Client: My target is the Fe-S cluster assembly iron-binding protein IscA from a Chloroflexota bacterium, and my binder is a nanobody.

Target: MVQITERASTELRRLLTDHFARPQQGVRLRLNDAGDLAMTIDVPHAGDSIIRRDNLPVLIVDGRLAARLAQRVLDYPAESGTGGGFSLRWRTSEQPQQ

Starting design: QVQLVETGGGLVQAGGSLRLSCATSGFTFSSYLMGWYRQAPGKERELVASIINEGRTEYADSVKGRFTISRDNAKNTISLEMNSLKPDDTAVYYCNIYIVSEDGGDNWGQGTQVTVSS

The predicted pose of the binder on its target:
């Protein structure tokens, strides 16, 4: 399962509130046709990996994608001027040699 | 590589209309979480309109019935139609599409100024 930083957790919860999510909804990571990760709002389904905070879904990833992201960390680094964005980085000890 | 460019802002009299557009590039436009935010001087950025899964839309109470968000997947654009504008709608308007990048790039454009005179 992908790991998330506290900054990413905070911003995911703000995103859910901003976009009027119900308590059982979390942010789903989805891989598009071009290979980009995108976010949407969804409920958990069977086979999903789920990161929870305060017993509520925060991040939802299907089992196949969760396996592909097992060595990654979702973060929300701050950016000056225009705000931040979500980034996906490697865990420090798990970086690929490519 | 993801780019967002807001256009369509300007000066308008109260009761008037504007249509904002957000041109997007650097990704495949599909079922993403999308929104329009605004920020007035001295205030926090607030979401005013959202497109959620499968095109469901949500609006802040302050703009409900006056603003309409839409998307055109063929043109990779998101639009905000604003009617019955009020001085309190004066703000910089930003579009946002939530994409995760390997480089941690911003999901925000520069915004477009909307000024509503009384």
């Amino acid at each position: 399962m992908v790991q998330i930083t506290e900054r990413a957790s905070t911003e995911l919860r703000r995103l859910l509130t901003d976009h009027f999510a119900r308590p059982q909804q979390g942010v789903r990571l989805r891989l598009n046709d071009a290979g980009d990760l995108a976010m949407t709002i969804d409920v958990p389904h069977a086979g999903d990996s789920i990161i929870r905070r305060d017993n509520l879904p925060v991040l939802i990833v299907d089992g196949r994608l969760a396996a592909r992201l097992a060595q990654r960390v979702l973060d929300y680094p701050a950016e000056s001027g225009t705000g931040g964005g979500f980034s996906l980085r490697w865990r420090t000890s798990e970086q690929p040699q490519q | 590589q993801v780019q967002l460019v807001e256009t369509g802002g300007g000066l308008v009299q109260a009761g008037g209309s504007l249509r904002l557009s957000c041109a997007t590039s650097g990704f495949t436009f599909s079922s993403y979480l999308m929104g329009w935010y605004r920020q007035a001087p001295g205030k926090e950025r607030e979401l005013v309109a959202s497109i959620i899964n499968e095109g469901r839309t949500e609006y802040a109470d302050s703009v409900k019935g006056r603003f309409t968000i839409s998307r055109d997947n063929a043109k990779n654009t998101i639009s905000l139609e604003m009617n019955s504008l009020k001085p309190d709608d004066t703000a910089v308007y930003y579009c946002n599409i939530y994409i995760v990048s390997e480089d941690g790039g911003d999901n925000w454009g520069q915004g477009t100024q909307v000024t509503v005179s009384s």

How does the design sit?

Consultant: All the structures and binding outcomes here are computed, and none is an experimental measurement. Numbering is sequential along each chain, not by an antibody scheme.

The binder's CDR3 pairs backbone to backbone with the target: Y98 with target M39, V100 with target L37, and S101 with target F86 and L88. Binder E102 forms a salt bridge with target R72. Nearby, binder L33, Y37, L47, S50 and I52 gather around H19 on a target helix.

Client: What do the binder mutations S31->W and D106->H do together?

Consultant: They are predicted to be neutral. In CDR1, the tryptophan lies against target R30, L31, N32 and A38, where serine made only glancing contact. In CDR3, histidine grazes the target's G84 loop, as aspartate did. The added contact brings no net gain, so the starting design remains the current lead.

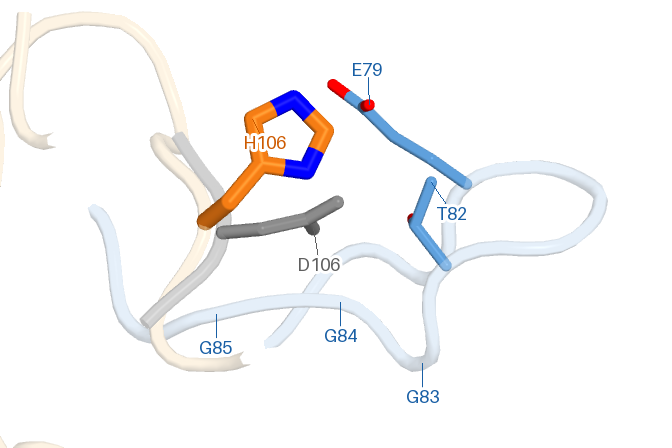
D106->H beside target E79 and T82 to G85, with the old side chain gray, the new one orange and target residues blue. These views use one predicted model apiece and draw its polar contacts as dashes; the text goes by what most predictions agree on, which may be fewer bonds.

Client: What about S31->N, L33->K and Y59->P?

Consultant: Predicted affinity falls sharply, and the variant cannot be placed reliably on the target. In the current lead, binder L33 nestles against target L15, H19 and I41, while binder S31 and Y59 are peripheral. Burying a lysine could be costly, and proline could distort CDR2, but neither effect is isolated.

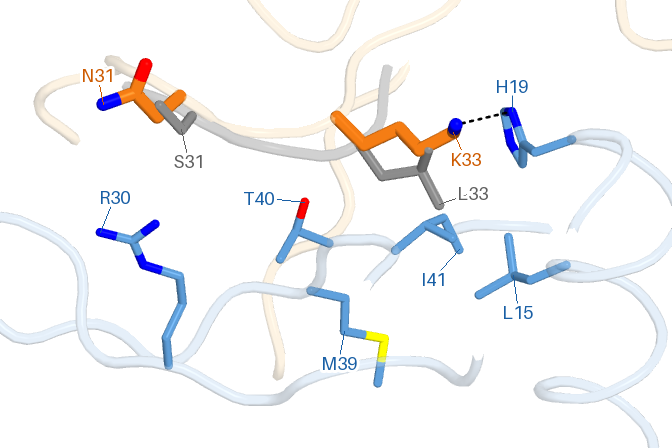
L33->K and S31->N with target L15, H19, R30 and M39 to I41.

Client: And S30->I with E58->V?

Consultant: This pair is predicted to improve binding, and it becomes the current lead. In CDR1, isoleucine rests on target N32, which serine only brushed. In CDR2, valine takes over glutamate's contact with target F20. A nonpolar side chain plausibly suits that ring better, though either mutation could be responsible.

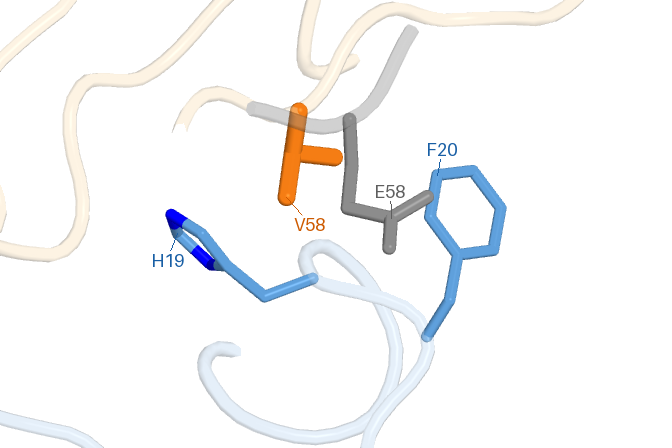
E58->V beside target H19 and F20.

Client: How does a variant with I30->S, Y98->E and E102->R fare?

Consultant: It is predicted to be strongly deleterious. Binder position 30 lets go of target N32, and glutamate at 98 keeps target L15 and M39 but loses F86. Arginine at 102 gives up the salt bridge to target R72. Any of these losses could contribute.

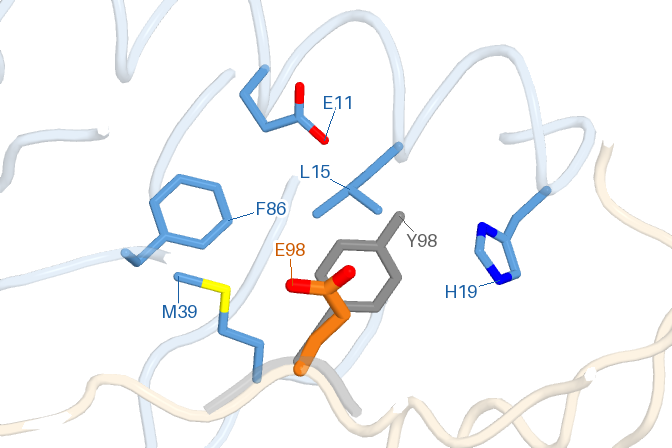
Y98->E among target E11, L15, H19, M39 and F86.

Client: What does D106->S do alone?

Consultant: Predicted affinity rises, and the mutation joins the current lead. Aspartate only skimmed target G84, whereas serine hydrogen-bonds to its backbone. A glycine-rich loop offers mostly backbone groups, which probably suit a small, uncharged hydroxyl. The gain comes even though binder Y98 loses its backbone bond to target M39.

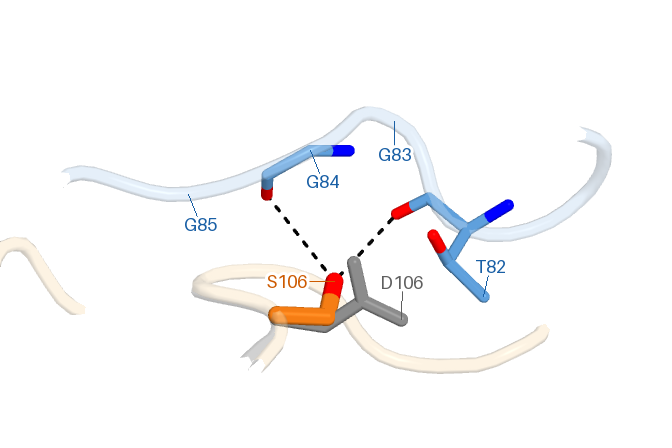
D106->S beside target T82 to G85.

Client: And V58->P?

Consultant: It is predicted to impair binding severely. Proline still meets target F20, so the local contact does not explain the drop, although binder I30 loses target N32 and D33 elsewhere. Proline lacks an amide hydrogen and restricts the backbone, so it may disturb the binder's own strand.

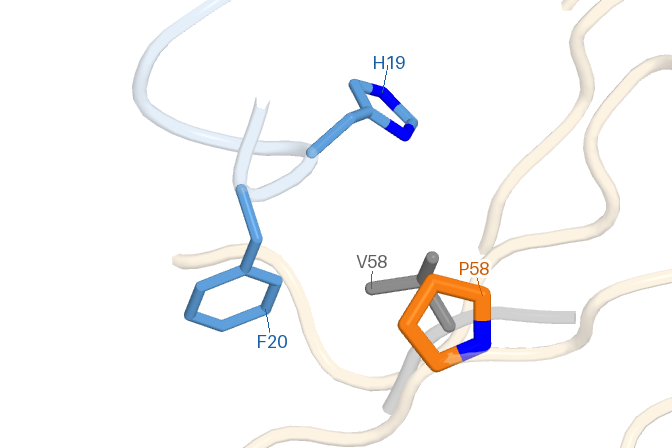
V58->P beside target H19 and F20.

Client: What happens with S50->K, Y98->F and E102->Y?

Consultant: Predicted affinity falls steeply, and the binder shifts on the target. Lysine trades a hydrogen bond to target H19 for a salt bridge with D18. Phenylalanine keeps target L15 but no longer nestles against M39 and F86. Tyrosine at 102 leans on target L37 and L88 instead of pairing with R72. With the whole pose moving, the blame cannot be divided.

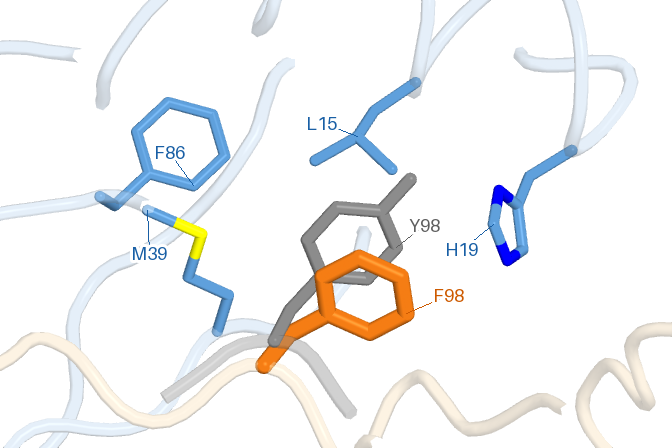
Y98->F among target L15, H19, M39 and F86.

Client: How about Y32->F, Y59->A and Y98->M?

Consultant: That combination is predicted to be deleterious. Without its hydroxyl, binder residue 32 loses hydrogen bonds to target N32 and D36, and it also leaves A38. Methionine preserves contact with target L15, M39 and F86, and binder position 59 stays marginal. The clearest loss is in CDR1, though that does not prove it is the cause.

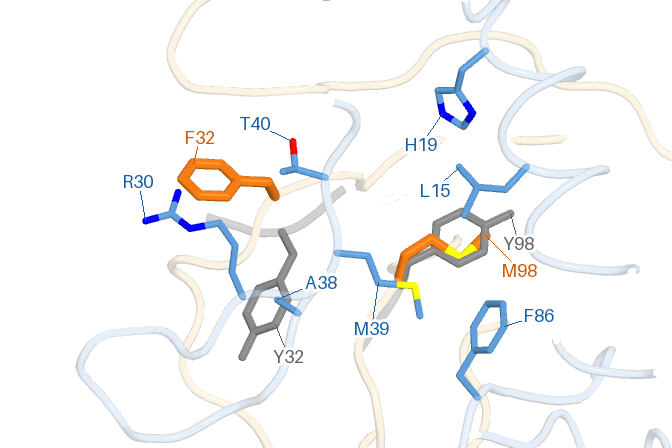
Y98->M and Y32->F with target L15, H19, R30, A38 to T40 and F86.

Client: What does Y98->E do by itself?

Consultant: On its own it is predicted to impair binding. Glutamate keeps target L15 and gains a salt bridge with R14, but it sits near the like-charged E11 and leaves M39 and F86. I infer that a charge pair cannot repay the loss of nonpolar cover on this patch.

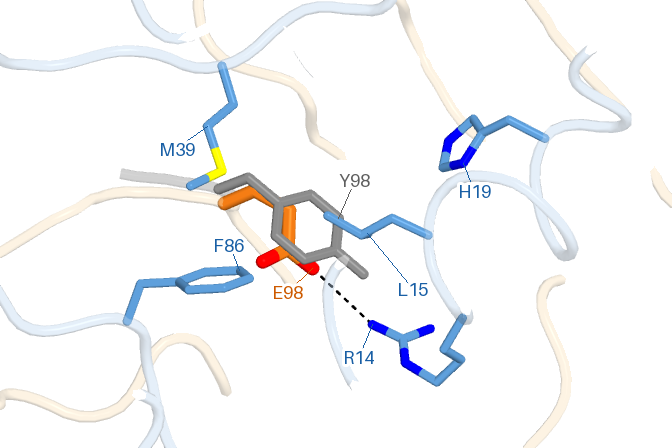
Y98->E with target R14, L15, H19, M39 and F86.

Client: And T28->W with Y98->I?

Consultant: Predicted affinity falls. Threonine in CDR1 rested on target A34, while tryptophan finds no lasting partner, and binder Y32 loses its hydrogen bonds to target N32 and D36. Isoleucine still reaches target L15, M39 and F86, so covering that patch is not enough to carry this variant.

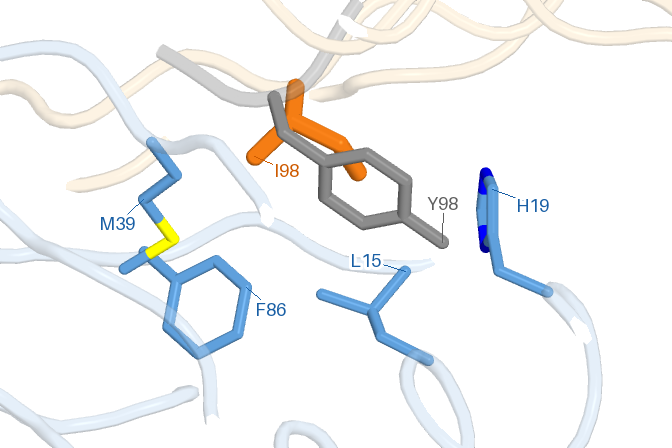
Y98->I among target L15, H19, M39 and F86.

Client: What comes of V100->I and G105->R?

Consultant: The pair is predicted to be deleterious. Valine sits among target L37, L74, F86, S87 and L88, and isoleucine additionally reaches L29 and M39. Arginine, like glycine, hardly engages the target loop, but binder N107 loses its hold on target G85 and F86. The pocket may be crowded, or CDR3 may need glycine's flexibility.

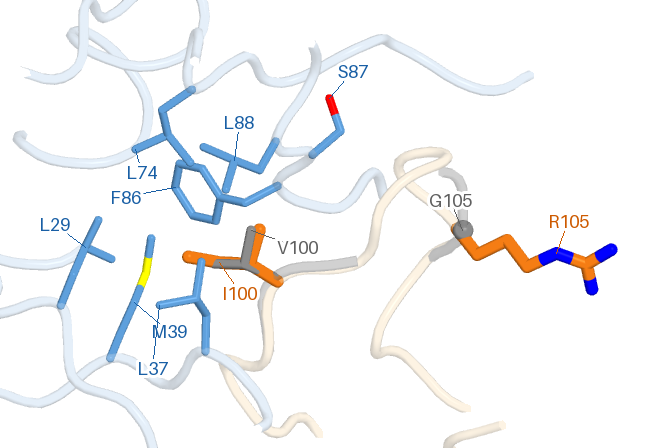
V100->I and G105->R with target L29, L37, M39, L74 and F86 to L88.

Client: What about V58->H with S101->N?

Consultant: Together they are predicted to impair binding. Histidine stays against target F20, and asparagine keeps the backbone pairing with target F86 and L88 while adding a hydrogen bond to the F86 backbone. These local contacts do not explain the decline, though binder Y32 again loses its bonds to target N32 and D36.

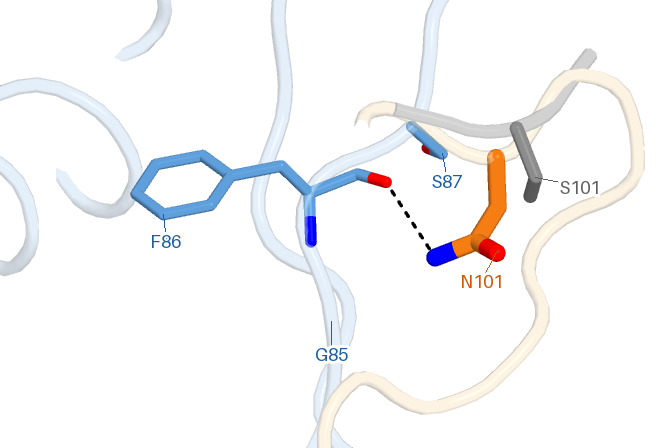
S101->N beside target G85, F86 and S87.

Client: And S31->G?

Consultant: Predicted affinity is essentially unchanged, so the current lead keeps serine. Glycine loses a backbone-mediated hydrogen bond with target R30 and has no stable contact of its own. That bond seems dispensable, or is offset by gains such as binder L33 settling against target M39.

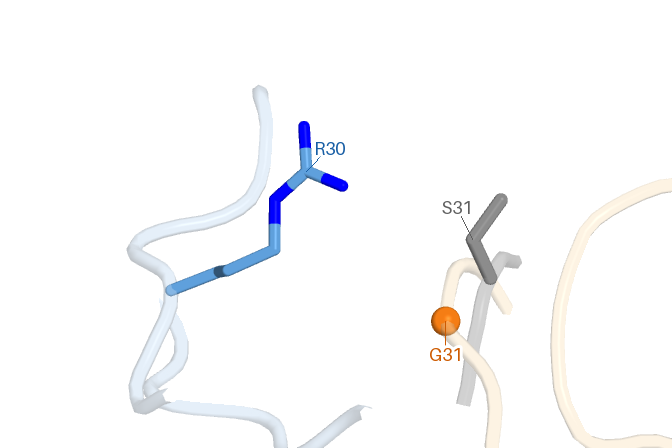
S31->G beside target R30.

Client: How do R56->Y, V58->H and S106->H fare?

Consultant: They are predicted to be highly deleterious. Binder position 56 has no persistent target contact either way, and histidine at 58 still meets target F20. Histidine at 106 forfeits serine's hydrogen bond to the target G84 backbone. That fits the earlier predicted benefit of serine, although the other mutations may share the cost.

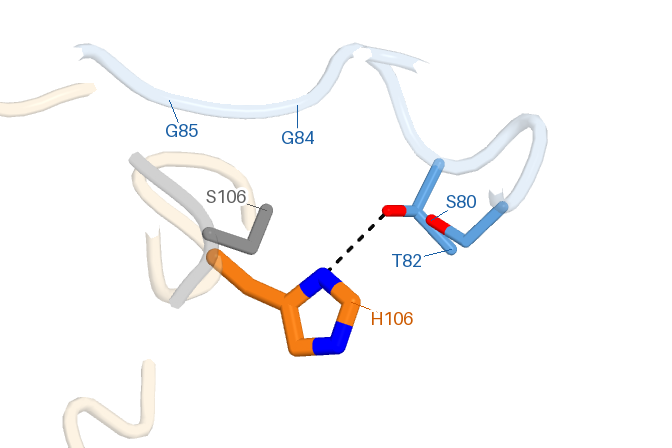
S106->H beside target S80, T82, G84 and G85.

Client: What about I30->K, S50->T and S101->Y?

Consultant: This variant is predicted to be beneficial and becomes the current lead. Lysine only brushes target N32, where isoleucine lay against N32 and D33. Threonine keeps serine's hydrogen bond and close contact with target H19. Tyrosine retains the pairing with target F86 and L88 and adds a backbone-mediated bond with S87. Binder Y32 also swaps its hydrogen bonds for close contact with target R30, M39 and T40. No single mutation can take the credit.

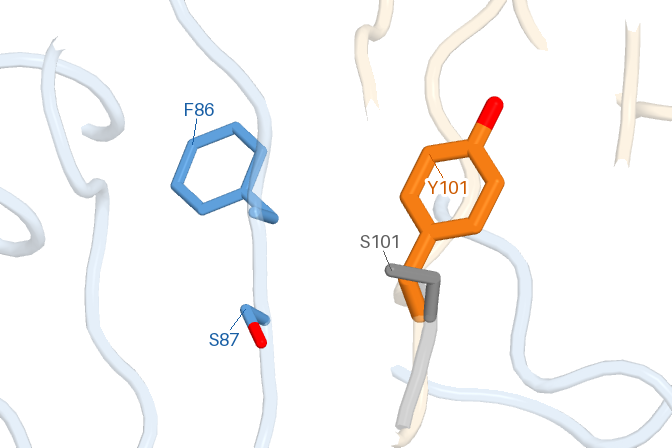
S101->Y beside target F86 and S87.

Client: And Y98->E with Y101->I?

Consultant: Predicted affinity falls a long way, and no trustworthy pose emerges to show new contacts. In the current lead, Y98 covers target L15, M39 and F86, and Y101 pairs with target F86 and L88. Glutamate is a likely contributor, given its predicted cost alone, but isoleucine's share is unknown.

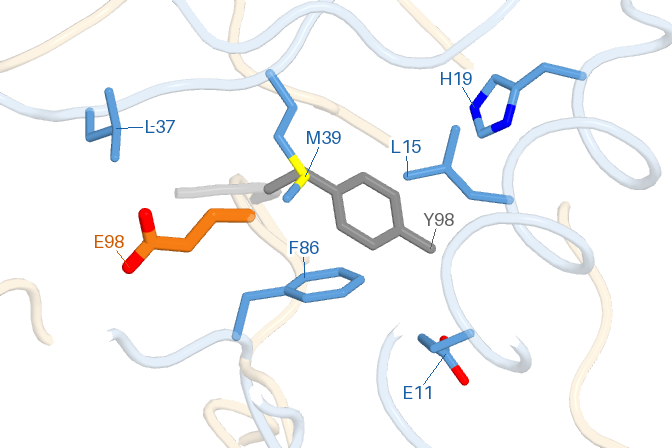
Y98->E laid onto the current lead's pose, with target E11, L15, H19, L37, M39 and F86.

Client: Which design is best overall?

Consultant: It is the one carrying S30->K, S50->T, E58->V, S101->Y and D106->S relative to the start. Its predicted binding is far better, and its interface is modelled with confidence.

Final design: QVQLVETGGGLVQAGGSLRLSCATSGFTFKSYLMGWYRQAPGKERELVATIINEGRTVYADSVKGRFTISRDNAKNTISLEMNSLKPDDTAVYYCNIYIVYEDGGSNWGQGTQVTVSS

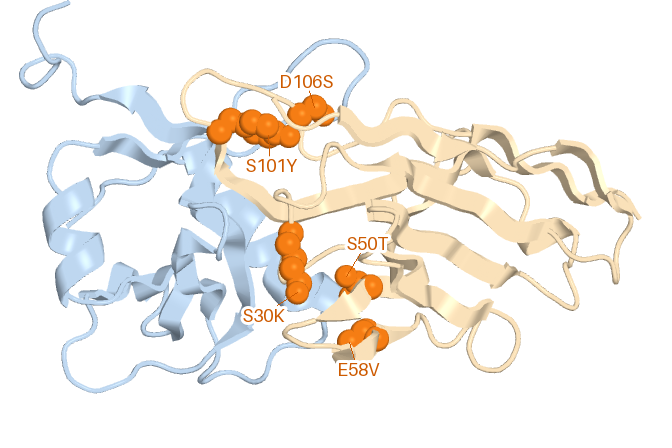
The final complex, with the target pale blue, the binder pale orange and side chains that differ from the start as orange spheres.

Client: So what does this target want from a binder?

Consultant: The predictions favor a CDR3 that pairs with the backbone of target L37, M39, F86 and L88. They favor keeping binder Y98 over the nonpolar patch, V100 in the neighboring pocket and E102 opposite target R72, although positions 100 and 102 change only alongside other mutations. The clearest single gain is a small hydroxyl at binder 106, facing the target G84 backbone.

Around the target helix, the favored design has nonpolar L33 against target L15, Y37 bonded to target D18, a small hydroxyl at 50 for target H19, and valine at 58 beside target F20. Binder position 31 looks tolerant.

The predictions argue directly against glutamate at binder 98 and proline at 58. Less certainly, they discourage charge at 33, lysine at 50, histidine at 58, and extra bulk at 100 and 105 together. Added contacts alone do not reliably raise predicted affinity.